The surface that the binder covers on this bacterial mRNA interferase is a stretch of β-strands with exposed leucine and proline side chains, bordered by arginine-rich loops. The binder is a nanobody, and both chains are numbered sequentially, without an antibody numbering scheme. All structures here are computed models, and all binding outcomes are predictions drawn from them, not measurements.

Target sequence: MILRGEVWLADLDPHRGSDAAKQRPVVIVSNDGANAAASRLETGVVTVVPVTSNVARVLPFQVALTPPDSGLRRESKAQAEQVRSIDVGRLGSRLGRLSPTALWQVDEALRLHLAL

Starting nanobody: EVQLVESGGGLVQAGGSLRLSCVASGITDGDNRMAWYRQPPGNERDWVATIFDDATMYADSVKGRFTVSRDNAKNTLYLQMNSLEPEDTATYYCWDDDNKIWGQGTLVTVSS

Modelled complex:
Amino acid sequence: MILRGEVWLADLDPHRGSDAAKQRPVVIVSNDGANAAASRLETGVVTVVPVTSNVARVLPFQVALTPPDSGLRRESKAQAEQVRSIDVGRLGSRLGRLSPTALWQVDEALRLHLAL
Amino acid sequence: EVQLVESGGGLVQAGGSLRLSCVASGITDGDNRMAWYRQPPGNERDWVATIFDDATMYADSVKGRFTVSRDNAKNTLYLQMNSLEPEDTATYYCWDDDNKIWGQGTLVTVSS
């Protein structure tokens, strides 16, 4: 089961020859009804926000994540401006789940970036 | 300096199993993204599996047959390879993404 706010390892490059640099943590941001349908059929899509450990500069559309807030072992940031859909089959294993506060911040970053 | 040393390769019959090890020296930061790659004879190096924290991902060609794991106390990355096929014949390399280093490789030959 895939839930909104969870952090998963995902393959962000669907082409053959994927390498470790292309597998990154992502935050699930699609609604849980859509997530359940995609997971049940194994052929659906989910919408995700990529996460990177490169935290030298955190832009207004990005959310700094601490280990307690993300379940990741290192400081990171969610890049809401890079929101995208991926095939559910691109998800590997779950890494953690955002705290309610961190998820709210991702929601606000998405609203800002998408003008909602 | 960080060094990676692979071991455990060898000759095995199709359907057999091997476990590869990659021992890392000098790694101090934990939480590394590490991976296994393989280079079949005469071909380019292909991704096999990645481990990041406790999460794993696998190339489609090895899913269900190979398992990547690690023992942080021993600074060792493992690749358990089951149900080996002749197409799995390759030199297997360990990759440490944080330090951007490769091991020297260990040869796996799967006979039919």

The nanobody initially lays its CDR2 across target Leu9, Pro25 and Leu95, while aspartates from all three CDRs meet target Arg73 and Arg74. Each trial changes a binder residue in the baseline, the best design up to that point.

Trial 1, Asp54→Tyr, alters a CDR2 residue that forms a salt bridge with target Arg73. The predicted binding outcome, relative to the baseline, is a loss. The variant cannot be placed reliably on the target, so its contacts are unknown. A neutral ring cannot form the salt bridge, which may account for the decline.

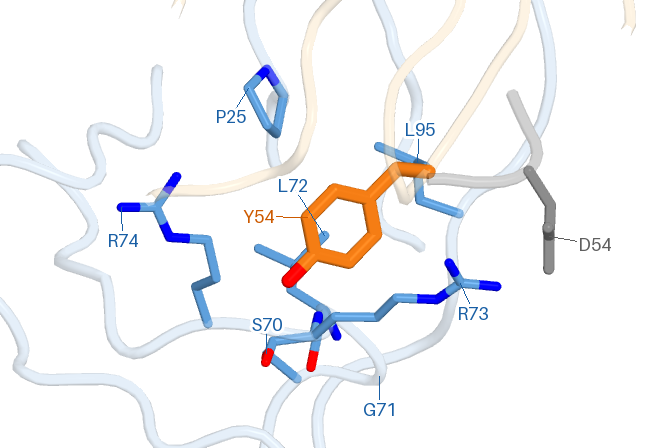
Asp54→Tyr overlaid on the baseline pose near target Arg73 and Arg74, with the old side chain gray, the new one orange and target residues blue. These views use one predicted model apiece and draw its polar contacts as dashes; the text counts only contacts that most of the models share.

Trial 2 is Met57→Tyr, in CDR2, where the methionine rests against target Leu9, Ala10, Asp11, Gln23 and Gly92. In this model, the change appears to leave the binder much worse at binding the target. No dependable arrangement of the complex emerges. A broad, rigid ring may not fit the space that a flexible methionine occupies.

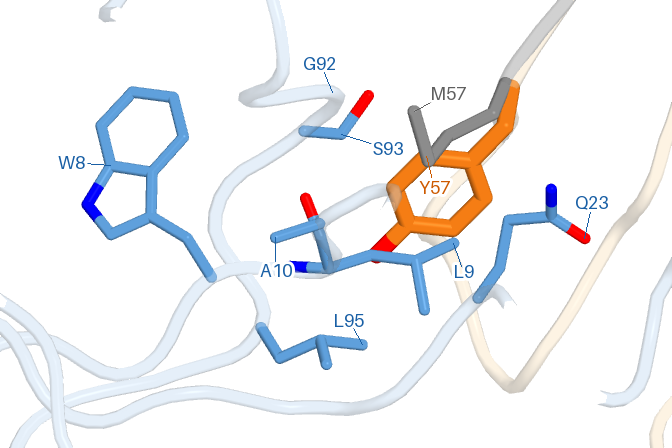
Met57→Tyr overlaid on the baseline pose, with target Leu9, Ala10, Gln23 and Gly92.

Trial 3, Met57→Gly, removes the side chain lying between target Leu9, Gln23 and Gly92. Against the baseline, the change likely loses on binding by a wide margin. The binder's position becomes uncertain. Glycine offers no side chain to cover Leu9 and may also loosen the CDR2 backbone.

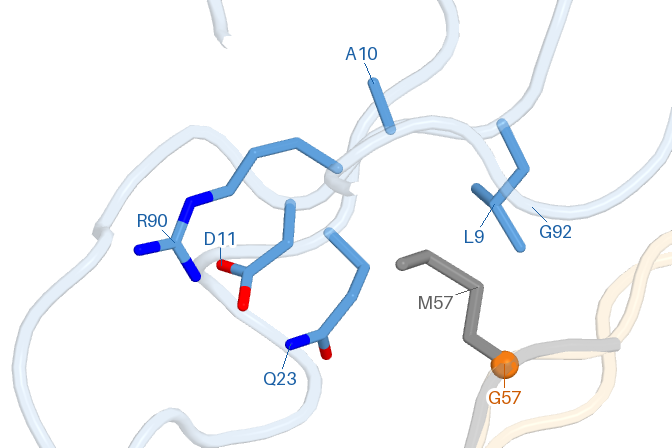
Met57→Gly overlaid on the baseline pose, with target Leu9, Asp11, Gln23 and Gly92.

Trial 4, Met57→Glu, puts a carboxylate where methionine touches target Leu9 and Asp11. In this variant, predicted recognition of the target is far poorer than in the baseline. The model settles on no clear binding mode. Glutamate is close to methionine in length, but burying its charge against a leucine and near another acid is probably costly.

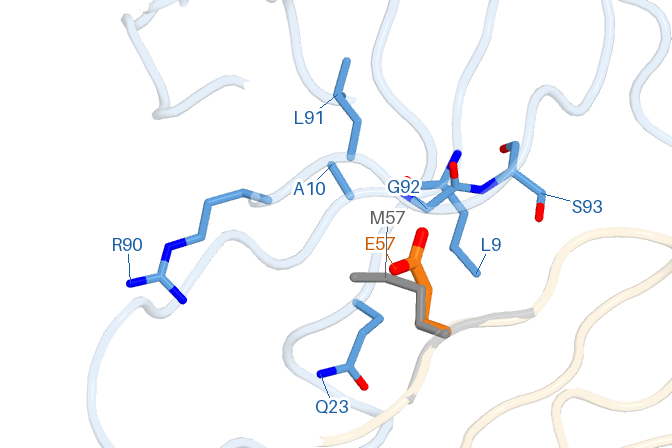
Met57→Glu overlaid on the baseline pose, with target Leu9, Gln23, Arg90 and Gly92.

Trial 5 is Phe52→Asp, at the CDR2 residue whose ring sits on target Leu9, Pro25 and Leu95. The computed binding outcome is a large loss from the baseline. The variant has no trustworthy placement. These target side chains are all nonpolar, so an aspartate would presumably shed its water and find no partner to compensate.

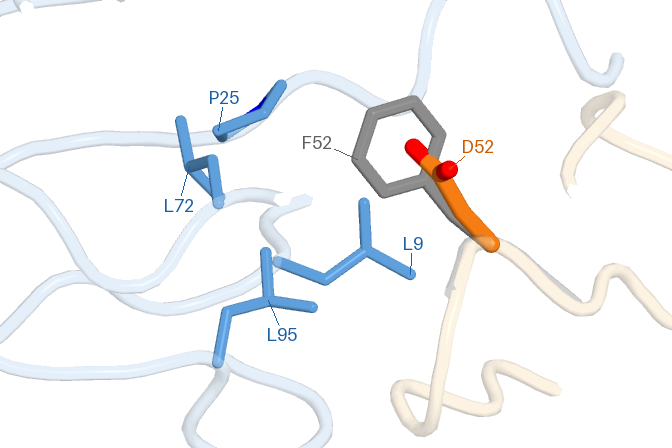
Phe52→Asp overlaid on the baseline pose, with target Leu9, Pro25, Leu72 and Leu95.

Trial 6, Phe52→Thr, exchanges the ring covering that same patch for a small, uncharged side chain. The change appears, in the model, to make the binder far worse at binding the target. Its orientation is again unresolved. Threonine is probably too short and too polar to cover the two leucines and the proline.

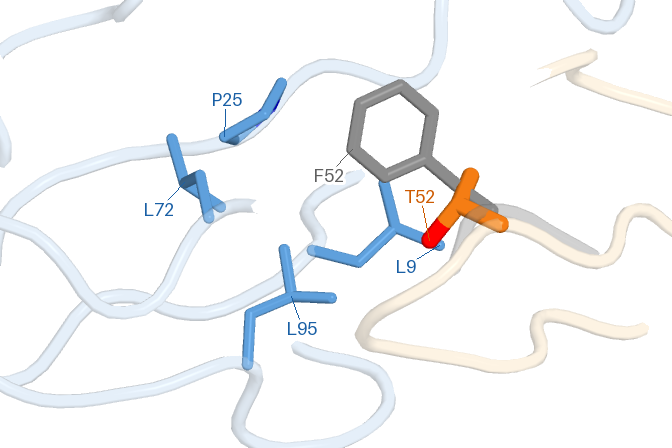
Phe52→Thr overlaid on the baseline pose, with target Leu9, Pro25, Leu72 and Leu95.

Trial 7, Arg33→Asp, reverses the charge of a CDR1 residue that only grazes target Ala21, Gln23 and Arg24. Against the baseline, it likely loses on binding. The complex is too uncertain to yield contacts. An acid might seem suited to the neighborhood of Arg24, but simple charge matching evidently does not describe this position.

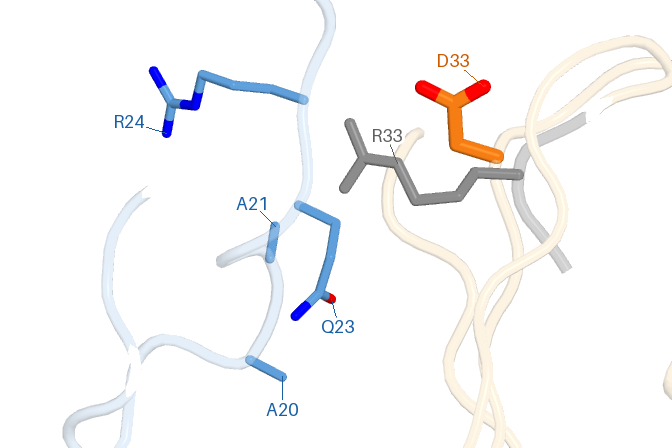
Arg33→Asp, with target Ala20, Ala21, Gln23 and Arg24.

Trial 8, Ala55→Leu, enlarges a CDR2 residue whose methyl group meets target Leu9 and Leu95. Recognition of the target is predicted to be much poorer than in the baseline. No well-defined complex results. Since leucine suits these neighbors chemically, the likely problem is size, with room for little more than a methyl group.

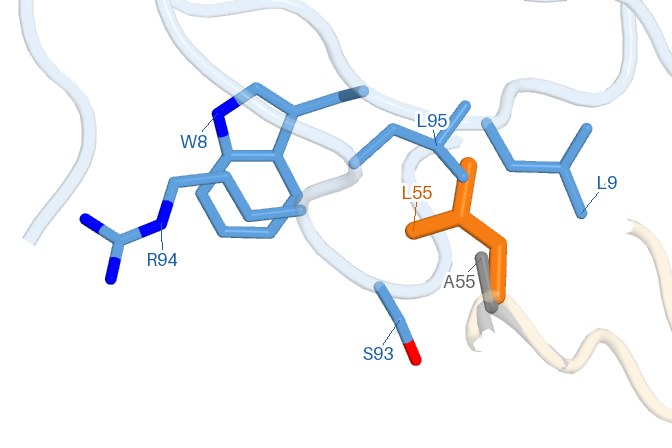
Ala55→Leu overlaid on the baseline pose, with target Leu9, Ser93, Arg94 and Leu95.

Trial 9, Phe52→Arg, offers a long, basic side chain in place of the ring on target Leu9, Pro25 and Leu95. With the baseline as the point of comparison, the predicted binding outcome is a heavy loss. The model cannot position the variant with confidence. Arginine has an aliphatic stem, but its charged tip probably suits neither the nonpolar patch nor the basic loops around it.

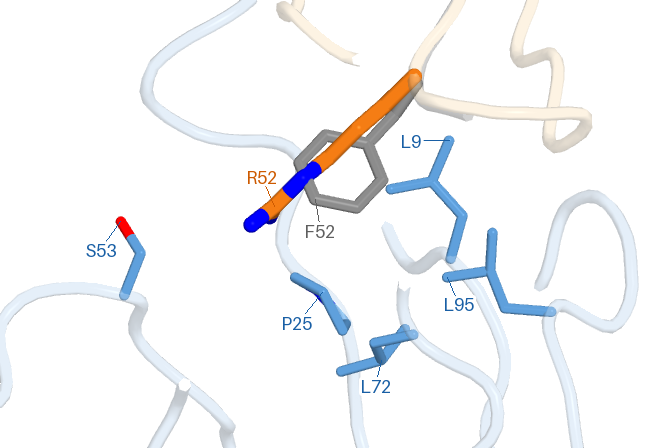
Phe52→Arg overlaid on the baseline pose, with target Leu9, Pro25, Leu72 and Leu95.

Trial 10, Met57→Thr, shortens the side chain that spans target Leu9, Ala10, Asp11, Gln23 and Gly92. In this model, it appears to leave the binder considerably worse at binding the target. The binding geometry is undetermined. Threonine brings both a hydroxyl and a shorter reach, and this trial alone cannot tell their effects apart.

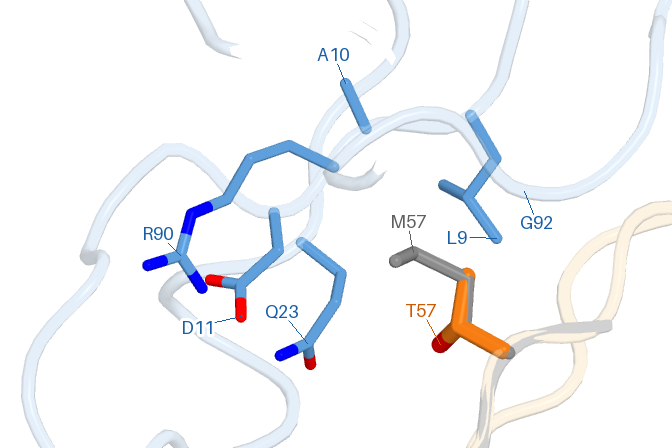
Met57→Thr overlaid on the baseline pose, with target Leu9, Asp11, Gln23 and Gly92.

Trial 11 is Asp53→Arg, in CDR2, where the aspartate leans on target Arg73 and hydrogen-bonds to its backbone. The change likely loses to the baseline on binding. No reliable fit is found. A positive charge beside Arg73 and Arg74 would be expected to repel them, and the backbone hydrogen bond is probably forfeited too.

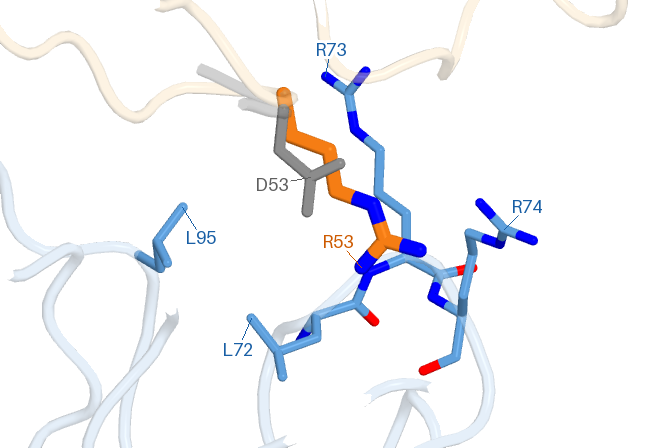
Asp53→Arg overlaid on the baseline pose, with target Leu72, Arg73, Arg74 and Leu95.

Trial 12, Trp95→Ile, concerns a residue at the start of CDR3 that lies against target Ala20. In this variant, predicted recognition of the target is about equal to that of the baseline. The isoleucine makes no consistent contact with the target, which suggests that the Ala20 contact contributes little. The starting design remains the baseline.

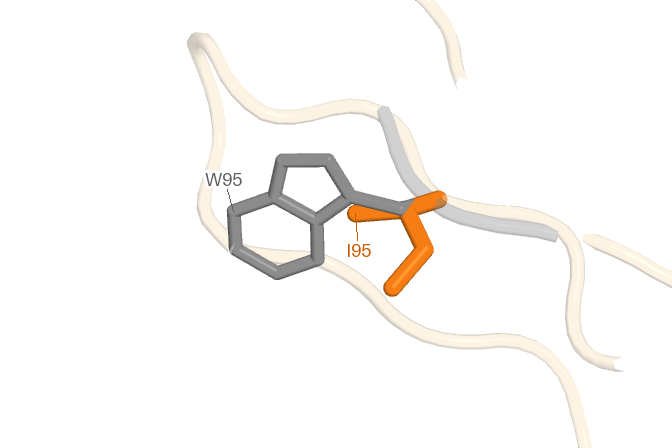
Trp95→Ile, with the old binder overlaid on the new pose and no target residue near enough to be drawn.

Trial 13, Phe52→Leu, substitutes a branched aliphatic side chain for the ring on target Leu9, Pro25 and Leu95. The predicted binding outcome is a gain over the baseline. Leucine keeps the contacts with Pro25 and Leu95. Unlike aspartate, threonine and arginine, it is wholly nonpolar, and it may sit more comfortably than the larger, flat ring. Leu52 is carried forward.

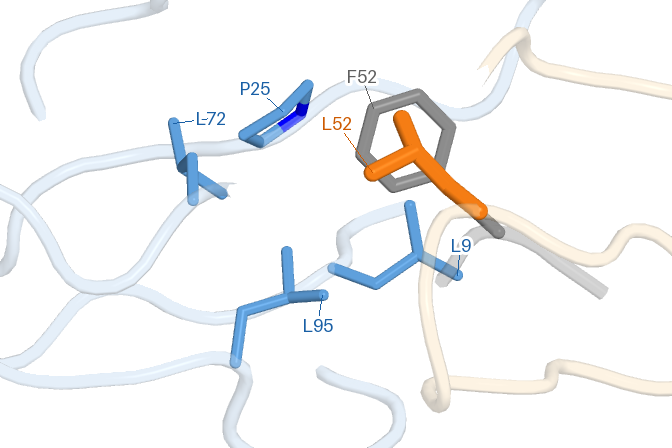
Phe52→Leu, with target Leu9, Pro25, Leu72 and Leu95.

Trial 14, Asp54→Glu, adds a methylene group to the acid paired with target Arg73. In this model, the change appears to leave the binder worse at binding the target. The salt bridge persists, so the contacts do not explain the result. Together with the tyrosine trial, it suggests that aspartate's short length matters, and that charge alone is not enough.

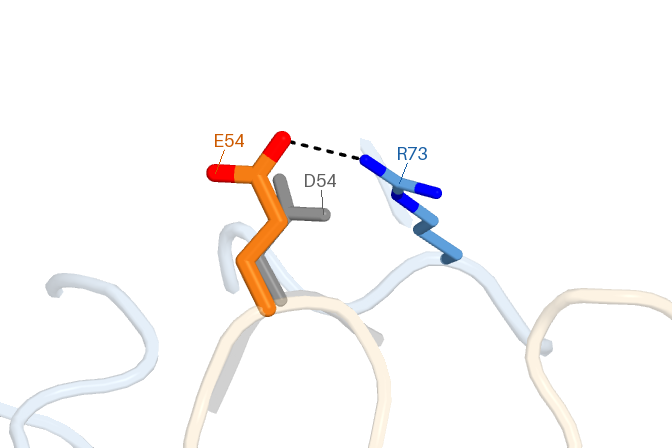
Asp54→Glu, with target Arg73.

Trial 15 is Arg33→Ile. In the current baseline, this CDR1 arginine lies against target Ala21 and hydrogen-bonds to the backbone of Gln23. Against that baseline, the change likely wins on binding. Isoleucine only brushes target Gln23, Arg24 and Pro25, but contacts appear elsewhere: binder Tyr37 hydrogen-bonds to the backbone of target Ala21, binder Asp53 forms a salt bridge with target Arg73, and binder Trp95 meets target Ala20. Since aspartate fares worse here, a compact, uncharged residue may be what lets its neighbors settle onto the target. Ile33 joins Leu52 in the baseline.

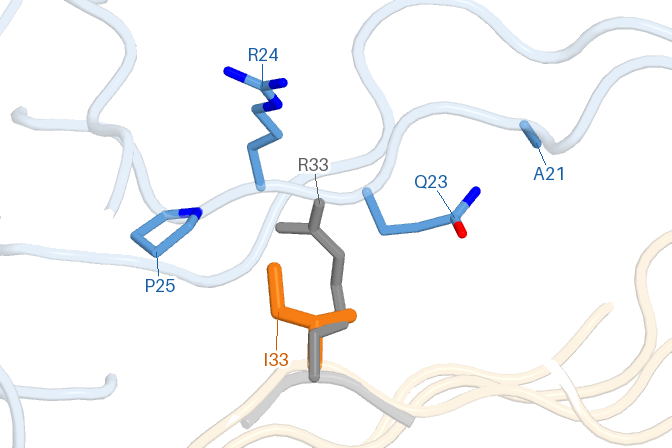
Arg33→Ile, with target Ala21, Gln23, Arg24 and Pro25.

Trial 16, Thr50→Asn, changes a CDR2 residue that both touches and hydrogen-bonds to target Gln23. In this variant, modeled recognition of the target is far poorer than in the baseline. Asparagine still touches Gln23 but makes no hydrogen bond to it, and the backbone hydrogen bond between binder Asp31 and target Arg74 also disappears. The interaction with Gln23 probably depends on the precise position of threonine's hydroxyl.

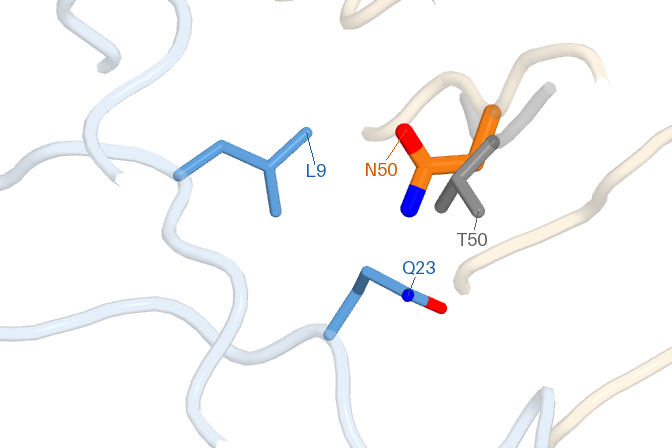
Thr50→Asn, with target Leu9 and Gln23.

Trial 17 is Leu52→Trp, where the baseline leucine now contacts target Leu9 as well as Pro25 and Leu95. The computed binding outcome is a large loss relative to the baseline. Tryptophan touches the same residues, but binder Asp31 loses its packing and hydrogen bond with target Arg74, and binder Asp53 loses its salt bridge to target Arg73. The bulky indole plausibly props the binder away from this loop, consistent with leucine being favored over phenylalanine.

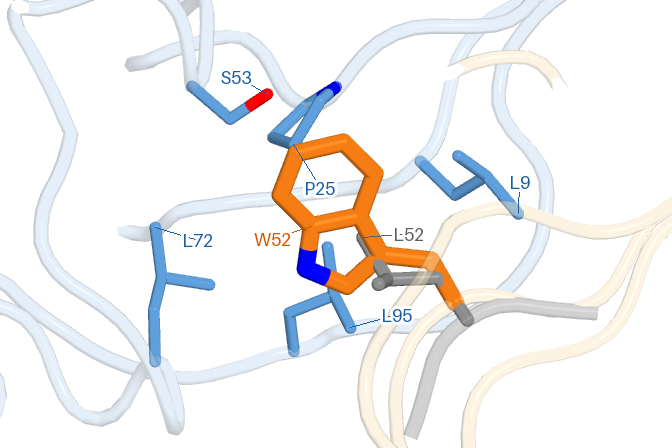
Leu52→Trp, with target Leu9, Pro25, Leu72 and Leu95.

Trial 18, Met57→Val, replaces a methionine that in this baseline touches target Leu9, Ala10, Asp11 and Gly92. In the model, the change appears to leave the binder better at binding the target. Valine contacts target Leu9, Gln23 and Gly92. In addition, binder Trp47 reaches target Asp11, binder Thr56 makes a backbone-to-backbone hydrogen bond with target Ser93, and binder Lys63 hydrogen-bonds to the backbone of target Gly89. A compact nonpolar side chain may let the chains approach more closely while still covering Leu9. The contrast with the similarly shaped threonine points to polarity as that residue's drawback, although it was tested on an earlier baseline. Val57 is kept.

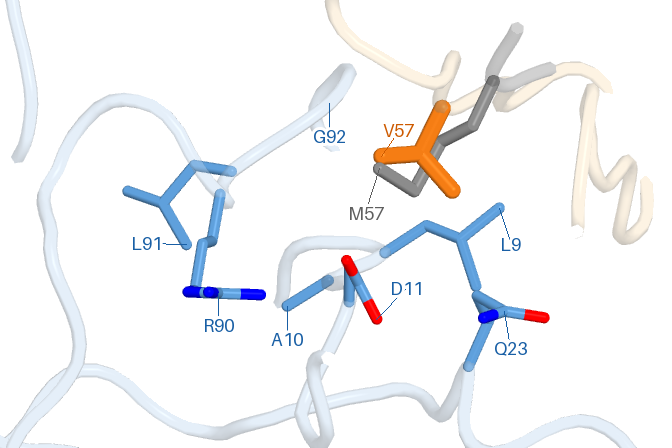
Met57→Val, with target Leu9, Asp11, Gln23 and Gly92.

The best design overall combines Arg33→Ile, Phe52→Leu and Met57→Val. It is predicted to bind far better than the starting nanobody, and its interface is modeled with confidence.

Final nanobody: EVQLVESGGGLVQAGGSLRLSCVASGITDGDNIMAWYRQPPGNERDWVATILDDATVYADSVKGRFTVSRDNAKNTLYLQMNSLEPEDTATYYCWDDDNKIWGQGTLVTVSS

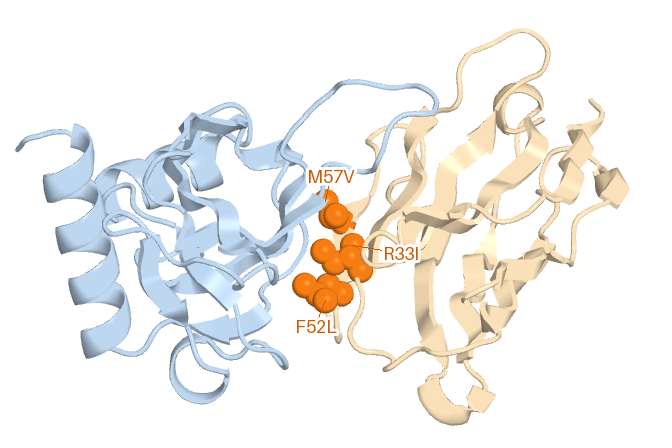
The final complex, with the target pale blue, the binder pale orange and the side chains that differ from the start as orange spheres.

The predictions favor a binder whose CDR2 covers target Leu9, Pro25 and Leu95 with nonpolar side chains of modest size: leucine at position 52, alanine at 55 and valine at 57. They disfavor added bulk at all three positions, and charged, polar or very small residues at 52 and 57. Beside this core, they favor threonine at 50 to hydrogen-bond with target Gln23, and isoleucine over either charged residue tried at 33. Binder Trp95 appears less critical.

At the basic rim, the predictions favor keeping aspartate at binder positions 53 and 54, near target Arg73, and avoiding arginine at 53 and tyrosine or glutamate at 54. The final model also sets binder Asp31 and Asp98 against target Arg74 and binder Asp97 against target Arg24, while binder Lys100 brings a like charge close to Arg24, though none of these positions is tested. Overall, the models favor a snug nonpolar center that lets backbone hydrogen bonds and short acidic side chains reach the surrounding target surface.